The starting design was a nanobody (VHH) directed at a BspA family leucine-rich repeat surface protein from Campylobacter sp. All structures and binding outcomes described here were computed rather than measured.

Target sequence, possibly a single domain of the protein: MDTSAITDMSNLFLRAKRTNFSGIESWDTSNVITMEGMFARCTRFNIPIRCWNVNSIENMESMFNGAKIFNQSLDKWRPVNLKN

Starting nanobody sequence: QVQLVESGGGLVQPGGSLRLSCAASGIDISNNRMGWYRQAPGKQRELVARSYFANIAYYADSVKGRFTISRDNDKSTVYLQMNSLKPEDTAVYYCNIRYYNDDTDRLEDSWGQGTQVTVSS

A model of the two together, with the target as the first chain:
């Protein structure tokens, strides 16, 4: 799936209860500006997204609020454009 | 009920260090945004540092390189390590959590009571 043109992923999976998010770990997120609420209340979400490029993101508000089991490493994330 | 209790404030000389703690109860702080704000007398409350989740943080320009926000999710605690303190850092420091309230279906904020930091020779 080609995600390279996407700039707005806000609330994309808000309240999703599924366990199958396979494939999203390979998304090209380099042009995304906002992920506000993207995984909010996704109580079964725990996909390794460590390698996403988050350099263009300005807004991550509530991205994982209520994502109760999410515990993946994000040590490679460099969100240098956060506006908050 | 979400409650935050700050501690670790005090009087320190310029160039000194302090470590603030904020203990949370009534909520799992994992994946909830937390932050430190400060308010000097006669000034508006201002953001100091914000922990979004994991090790992802934002710092006000005035504290970059001197202050570090961190968290211990197992102890439900967020910290602010303050190094190279200056007189202009003198303020009451407040801890904040922003969380999703299931009862109202809205993002809400809770605040601690504040802890005084005074930097003076």
């Amino acid at each position: 799936m080609d995600t390279s043109a996407i700039t707005d992923m806000s609330n994309l999976f808000l309240r999703a209860k599924r366990t199958n998010f396979s494939g999203i770990e390979s998304w090209d997120t380099s042009n995304v500006i906002t992920m506000e609420g993207m995984f909010a209340r996704c109580t079964r979400f725990n996909i390794p997204i460590r390698c996403w490029n988050v350099n263009s993101i300005e807004n991550m508000e509530s991205m994982f609020n209520g994502a109760k089991i999410f515990n993946q490493s994000l040590d490679k994330w460099r969100p240098v454009n956060l506006k908050n | 009920q979400v409650q935050l209790v700050e501690s670790g404030g005090g009087l320190v000389q310029p160039g000194g260090s302090l470590r603030l703690s904020c203990a949370a109860s009534g909520i799992d702080i994992s994946n909830n945004r937390m932050g430190w704000y400060r308010q000097a007398p006669g000034k508006q409350r201002e953001l100091v540092a914000r922990s979004y989740f994991a090790n992802i943080a934002y710092y006000a320009d005035s504290v970059k390189g001197r202050f570090t926000i961190s968290r211990d999710n197992d102890k439900s605690t967020v910290y602010l390590q303050m190094n190279s303190l200056k007189p202009e850092d003198t303020a009451v420091y407040y801890c904040n959590i922003r969380y999703y309230n299931d009862d109202t279906d809205r993002l809400e904020d809770s605040w601690g009571q504040g802890t005084q930091v005074t930097v003076s020779s």

Residues are numbered sequentially along each chain, not by an antibody scheme. The nanobody sat against loops of the target using all three complementarity-determining regions (CDRs). In CDR1, N31 lay against target F64 and hydrogen-bonded to the backbone of target A67 and F70, N32 hydrogen-bonded to target N65, and R33 formed a salt bridge with target E61.

CDR2 supplied much of the nonpolar contact. Its F53 nestled among target M60, M63, F64, L74 and W77, while Y52 met target L82 and N84, I56 met target P79, and Y58 met target N84. In CDR3, R98 paired with target E61 and made a backbone hydrogen bond to target N65. Binder Y100 rested on target R41, D102 formed a salt bridge with that arginine, and D105 bridged target R15 and R41.

## Trial 1: F53W/Y58H/Y99S

The combination F53W/Y58H/Y99S was predicted to be strongly deleterious relative to the parent, meaning the best design so far, and was discarded. The variant could not be placed reliably on the target. Tryptophan may have crowded the hydrophobic patch occupied by binder F53, but its effect could not be separated from those of the other mutations.

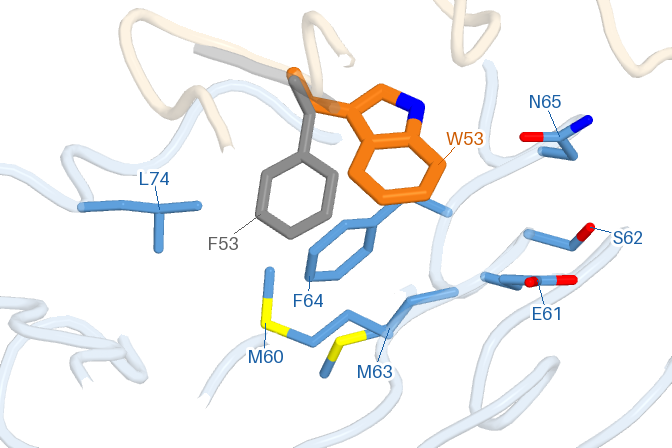
Binder F53W near target M60, M63, F64 and L74, with the old side chain gray, the new one orange and target residues blue. Each close-up shows one of several predicted models, with close polar atoms joined by dashes; only those that persist from model to model count as bonds in the text.

## Trial 2: A54W

A54W was predicted to be neutral and was not kept. Binder A54 had only grazed target L74, whereas tryptophan lay against S73 and L74. Binder Y58 also gained packing and a hydrogen bond to the backbone of target K83. Added contact alone thus did not ensure a better prediction.

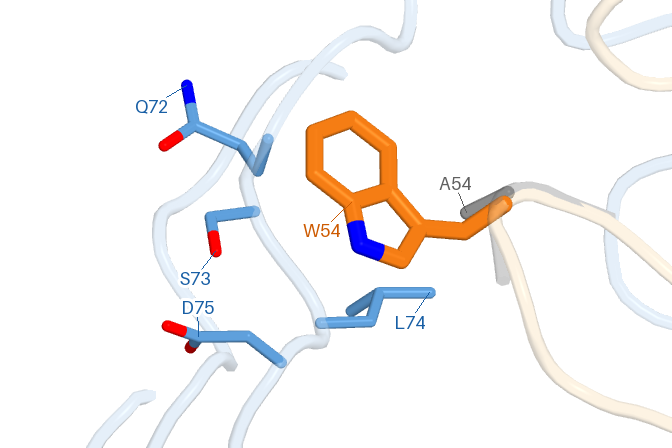
Binder A54W beside target Q72, S73, L74 and D75.

## Trial 3: I56M/Y58F/Y99F

I56M/Y58F/Y99F came out behind in the prediction and was dropped. It replaced the branched side chain facing target P79 with a flexible one and removed the hydroxyls from binder tyrosines near target N84 and N65. No dependable binding arrangement emerged, leaving the cause unresolved.

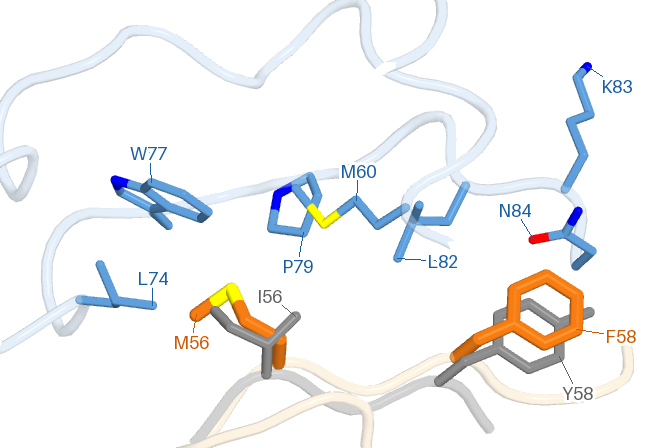
Binder I56M and Y58F near target P79, L82, K83 and N84.

## Trial 4: Y100K

Y100K was expected to leave affinity about unchanged, so the parent stood. Lysine preserved the tyrosine's contact with target R41 and added packing and a backbone hydrogen bond to target N65. An aromatic ring therefore seemed dispensable at this CDR3 position.

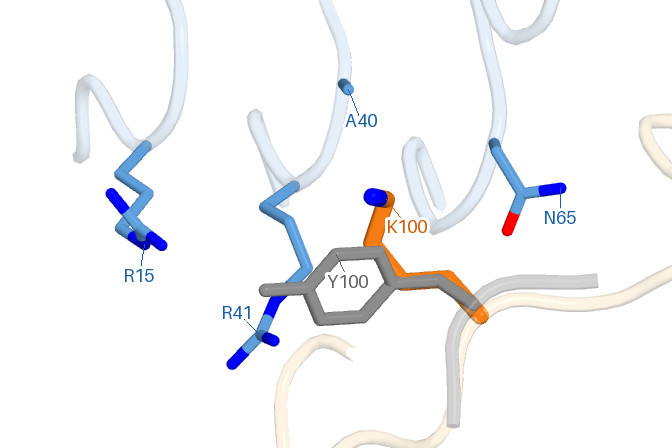
Binder Y100K with target R15, A40, R41 and N65.

## Trial 5: F53W/Y100W/D102W

Introducing three tryptophans, F53W/Y100W/D102W, was expected to hurt, and the set was rejected. The complex was too uncertain to assign new contacts. Extra bulk at the hydrophobic patch or beside target R41 could have contributed, as could removal of the charge that paired binder D102 with that arginine.

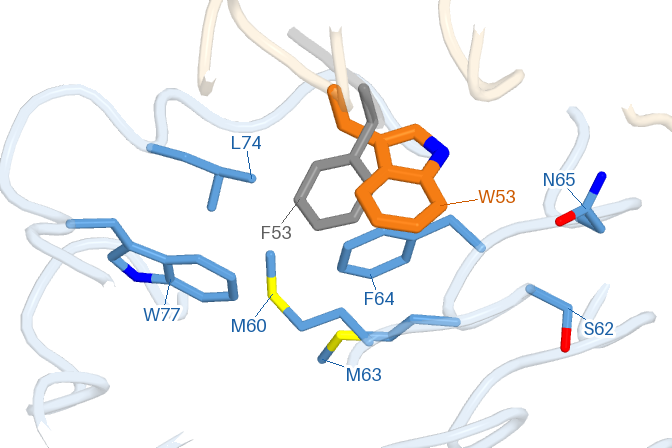
Binder F53W among target M60, M63, F64, L74 and W77.

## Trial 6: I56F

The single mutation I56F was predicted to be deleterious and was not retained. Isoleucine had rested against target P79, whereas the phenylalanine variant had no well-defined placement. A large, rigid ring may fit poorly beside that proline.

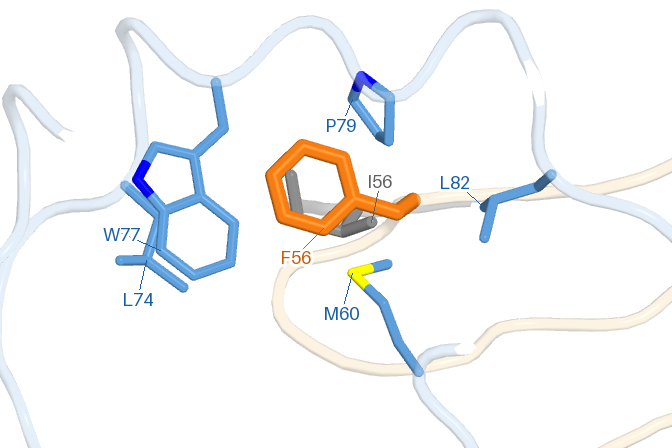
Binder I56F near target M60, W77, P79 and L82.

## Trial 7: Y58D

Y58D came out level with the parent in the prediction and was set aside. The tyrosine's contact with target N84 gave way to a marginal approach of aspartate to target K83. In this parent, the ring apparently contributed little that could not be replaced.

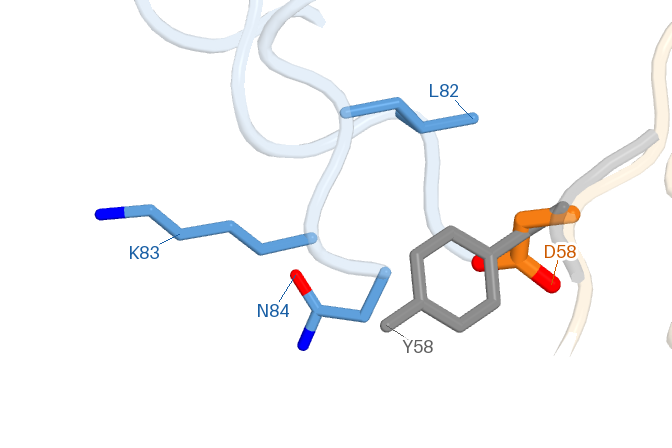
Binder Y58D beside target L82, K83 and N84.

## Trial 8: F53L

F53L was expected neither to help nor to hurt, and phenylalanine stayed. Leucine still reached target F64 and L74 but lost M60, M63 and W77. Meanwhile, binder Y52 picked up target M60 and binder Y58 picked up target L82, which may have compensated for the smaller hydrophobic side chain.

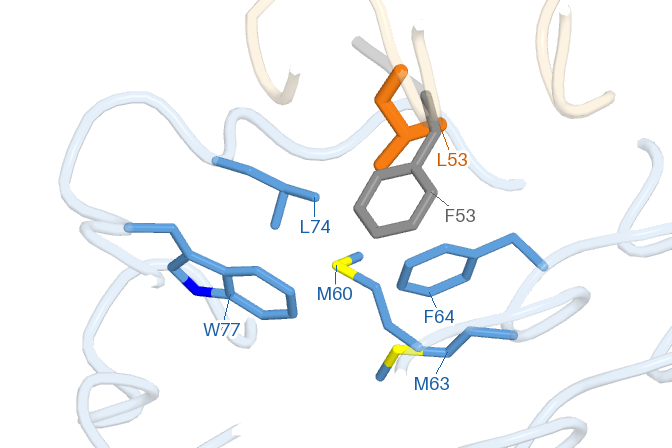
Binder F53L among target M60, M63, F64, L74 and W77.

## Trial 9: R33E

The charge reversal R33E was expected to enhance affinity, and this variant became the parent. Glutamate gave up the salt bridge to target E61 but stayed against that residue and hydrogen-bonded to the backbone of target S62. Binder L47, Y52 and Y58 gained contacts with target N84, M60 and K83, respectively, while binder N31 lost its contact with target F64.

Charge pairing alone would have argued against placing one glutamate beside another. The backbone hydrogen bond and the adjusted fit elsewhere may have outweighed that cost.

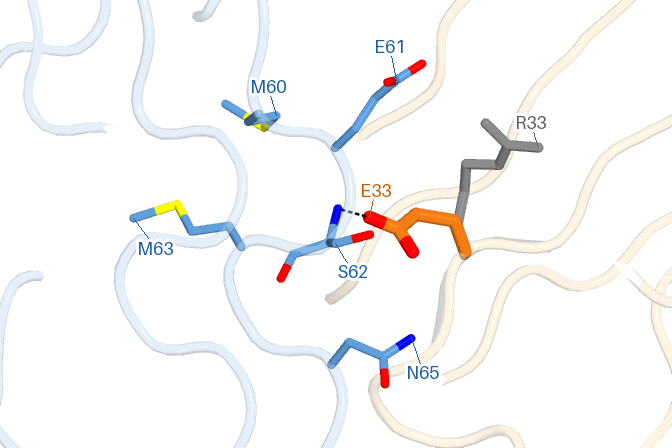
Binder R33E near target E61, S62 and N65.

## Trial 10: Y58D/D102W/D105Q

Y58D/D102W/D105Q fell far behind the new parent in the prediction and was discarded. It removed the ring that now lay along target L82, K83 and N84, together with the CDR3 carboxylates facing target R15 and R41. No trustworthy placement resulted. Weakening these separate regions at once was a plausible cause, though no single mutation could be blamed.

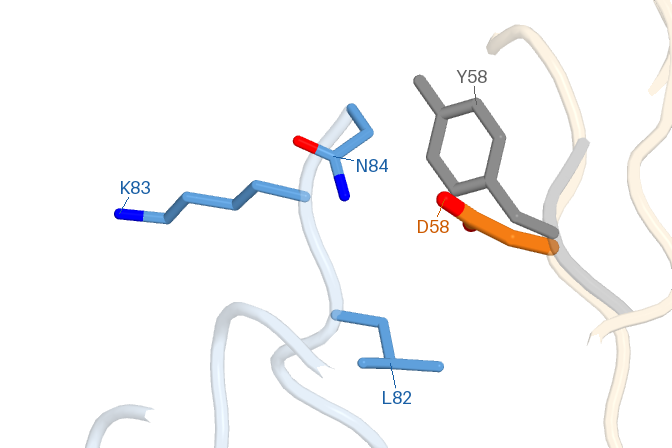
Binder Y58D with target L82, K83 and N84.

## Trial 11: Y58N

Y58N was expected to reduce affinity and was not adopted. Asparagine kept contact with target L82 but lost K83 and N84. Also gone were the binder L47 contact with target N84, a salt bridge from binder R50 to target E61, and a backbone hydrogen bond from binder Y100 to target N65. Since Y58D had been neutral earlier, the penalty may have depended on the parent or on these wider shifts.

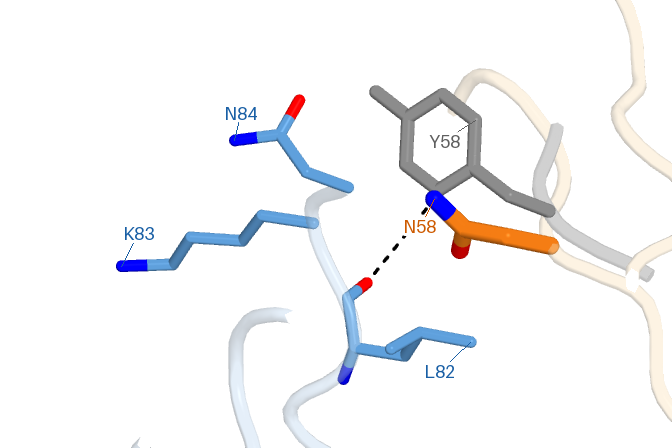
Binder Y58N next to target L82, K83 and N84.

## Trial 12: N32K

N32K was predicted to be beneficial and was carried forward alongside R33E. In the parent, binder N32 only brushed target N65, whereas the longer lysine settled against it. Binder E33 gained a hydrogen bond to target N65, and binder N31 regained its contacts with target F64 and the F70 backbone. This closer seating of CDR1 apparently outweighed the loss of binder E33's packing against target E61 and of binder Y100's backbone hydrogen bond to target N65.

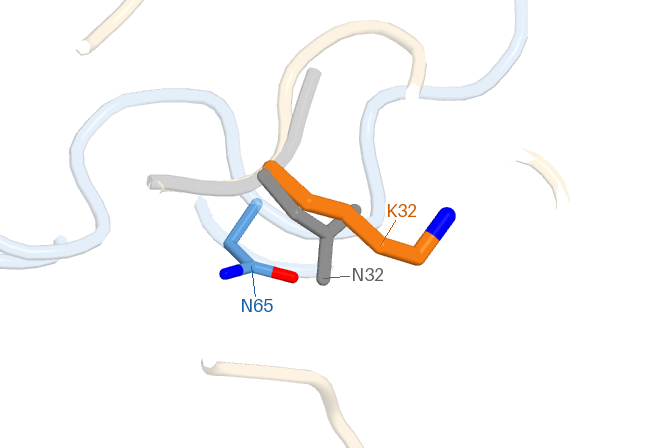
Binder N32K beside target N65.

## Trial 13: F53G

With F53G, the design came out behind in the prediction, and the parent was kept. Phenylalanine had engaged target F64, L74 and W77, whereas glycine made no consistent contact. Together with the tolerated leucine, this suggested that the patch needed nonpolar bulk, though not necessarily a ring.

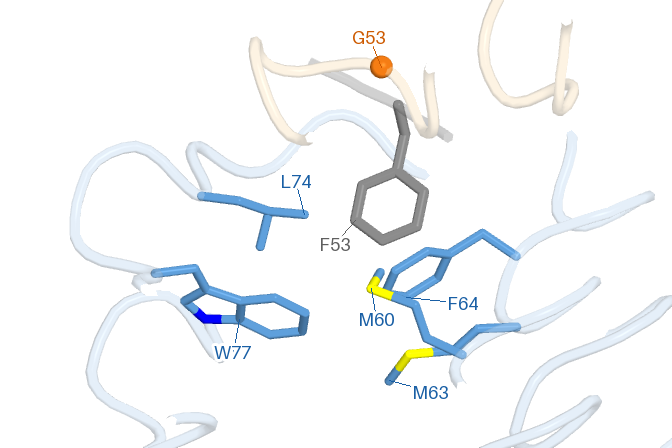
Binder F53G among target M60, M63, F64, L74 and W77.

## Trial 14: D105Y

D105Y was expected to hurt and was dropped. Tyrosine still lay against target R15, but the aspartate's salt bridges to target R15 and R41 disappeared, as did a backbone hydrogen bond to R15. Binder N31 also traded its contacts with target F64 and F70 for G66. Loss of negative charge beside the arginines was the simplest explanation.

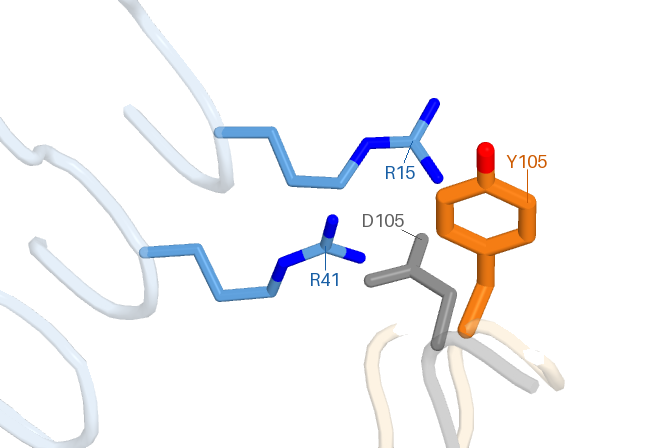
Binder D105Y with target R15 and R41.

## Trial 15: K32R/Y58K/Y100F

K32R/Y58K/Y100F came out ahead in the prediction, and all three mutations entered the parent. Binder R32 kept the packing against target N65 and added a hydrogen bond, for which its guanidinium group is well suited. Binder F100 retained the tyrosine's contacts with target A40, R41 and N65.

Binder K58 touched only target K83, where tyrosine had also reached L82 and N84. Target N84 further lost its contact with binder L47 and its hydrogen bond with binder Y52. The new bond from binder R32 may have helped, but the trial did not isolate any mutation's contribution.

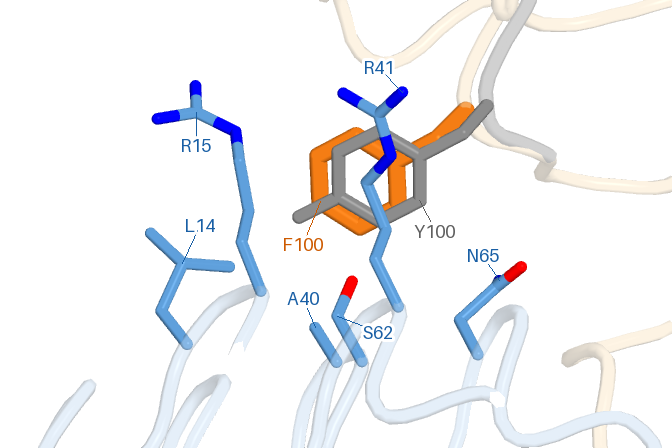
Binder Y100F near target R15, A40, R41 and N65.

## Trial 16: D105Q

D105Q was predicted to be deleterious, so aspartate remained. Glutamine hydrogen-bonded to target R15 but could not reproduce the salt bridges to R15 and R41, and binder F100 lost contact with target A40 and N65. As with tyrosine, an uncharged side chain seemed a poor substitute here.

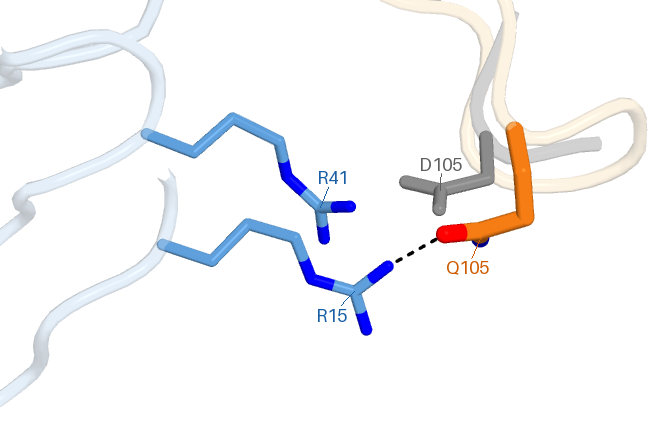
Binder D105Q beside target R15 and R41.

## Trial 17: N31D/F53H/D102E

Together, N31D/F53H/D102E were expected to reduce affinity and were not kept. Binder D31 exchanged the contacts with target F64, A67 and F70 for a main-chain hydrogen bond with G66 and packing against K68. Binder H53 met target F64, F70 and L74 but lost M60, M63 and W77. Binder E102 formed a salt bridge with target R41, which D102 had scarcely reached in this parent.

Elsewhere, binder E33 and I56 gained contact with target E61 and M60, respectively, while target N65 lost packing from binder R32 and its hydrogen bond with binder E33. The added salt bridge apparently did not offset the disturbance to CDR1 and the hydrophobic patch.

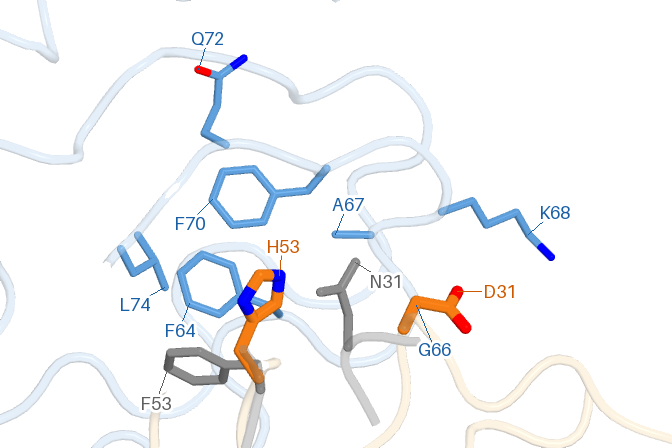
Binder F53H and N31D near target F64, G66, K68, F70 and L74.

## Trial 18: N31S/F53E/N55D

N31S/F53E/N55D was predicted to be strongly deleterious and was rejected. Binder S31 left target F64, A67 and F70 to contact and hydrogen-bond with G66, and binder E53 retained only target F64 and L74. Binder D55 lay against target L74 and D75 and bonded to the backbone of L74, which asparagine had hardly touched.

The secondary shifts at binder R32, E33 and I56 matched those of the preceding trial. Placing a charge against the hydrophobic patch was probably costly, although the mutations were not tested separately.

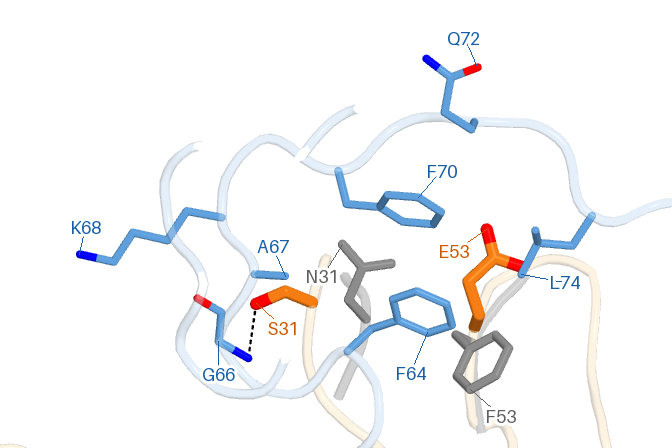
Binder N31S and F53E near target F64, G66, A67, F70 and L74.

## Final design and target preferences

The best design was the one from trial 15, which differed from the start by N32R/R33E/Y58K/Y100F. It came out far ahead of the starting nanobody in the prediction, and its interface was modelled with confidence.

Final nanobody sequence: QVQLVESGGGLVQPGGSLRLSCAASGIDISNREMGWYRQAPGKQRELVARSYFANIAKYADSVKGRFTISRDNDKSTVYLQMNSLKPEDTAVYYCNIRYFNDDTDRLEDSWGQGTQVTVSS

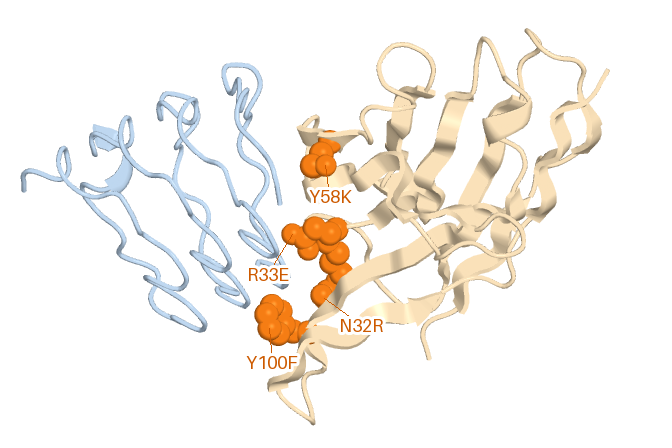
The final complex, with the target pale blue, the binder pale orange and side chains that differ from the start as orange spheres.

The predictions favored a medium-sized hydrophobic side chain at binder position 53, facing target M60, M63, F64, L74 and W77. Phenylalanine or leucine served, with binder Y52 and I56 covering the neighboring surface. They also favored aspartate at binder position 105 to pair with target R15 and R41. Around target S62 and N65, the preferred binder residues were glutamate at 33 and a long lysine or arginine at 32. Binder N31 held the target backbone at A67 and F70, and binder R98, which was never varied, paired with target E61.

Binder positions 54 and 100 were more permissive, while the response at 58 varied with substitution and parent. The predictions argued against removing the side chain at 53, placing phenylalanine at 56 or neutralizing 105. Tryptophan, histidine and glutamate at 53 also warranted caution, although they appeared only in combination with other mutations.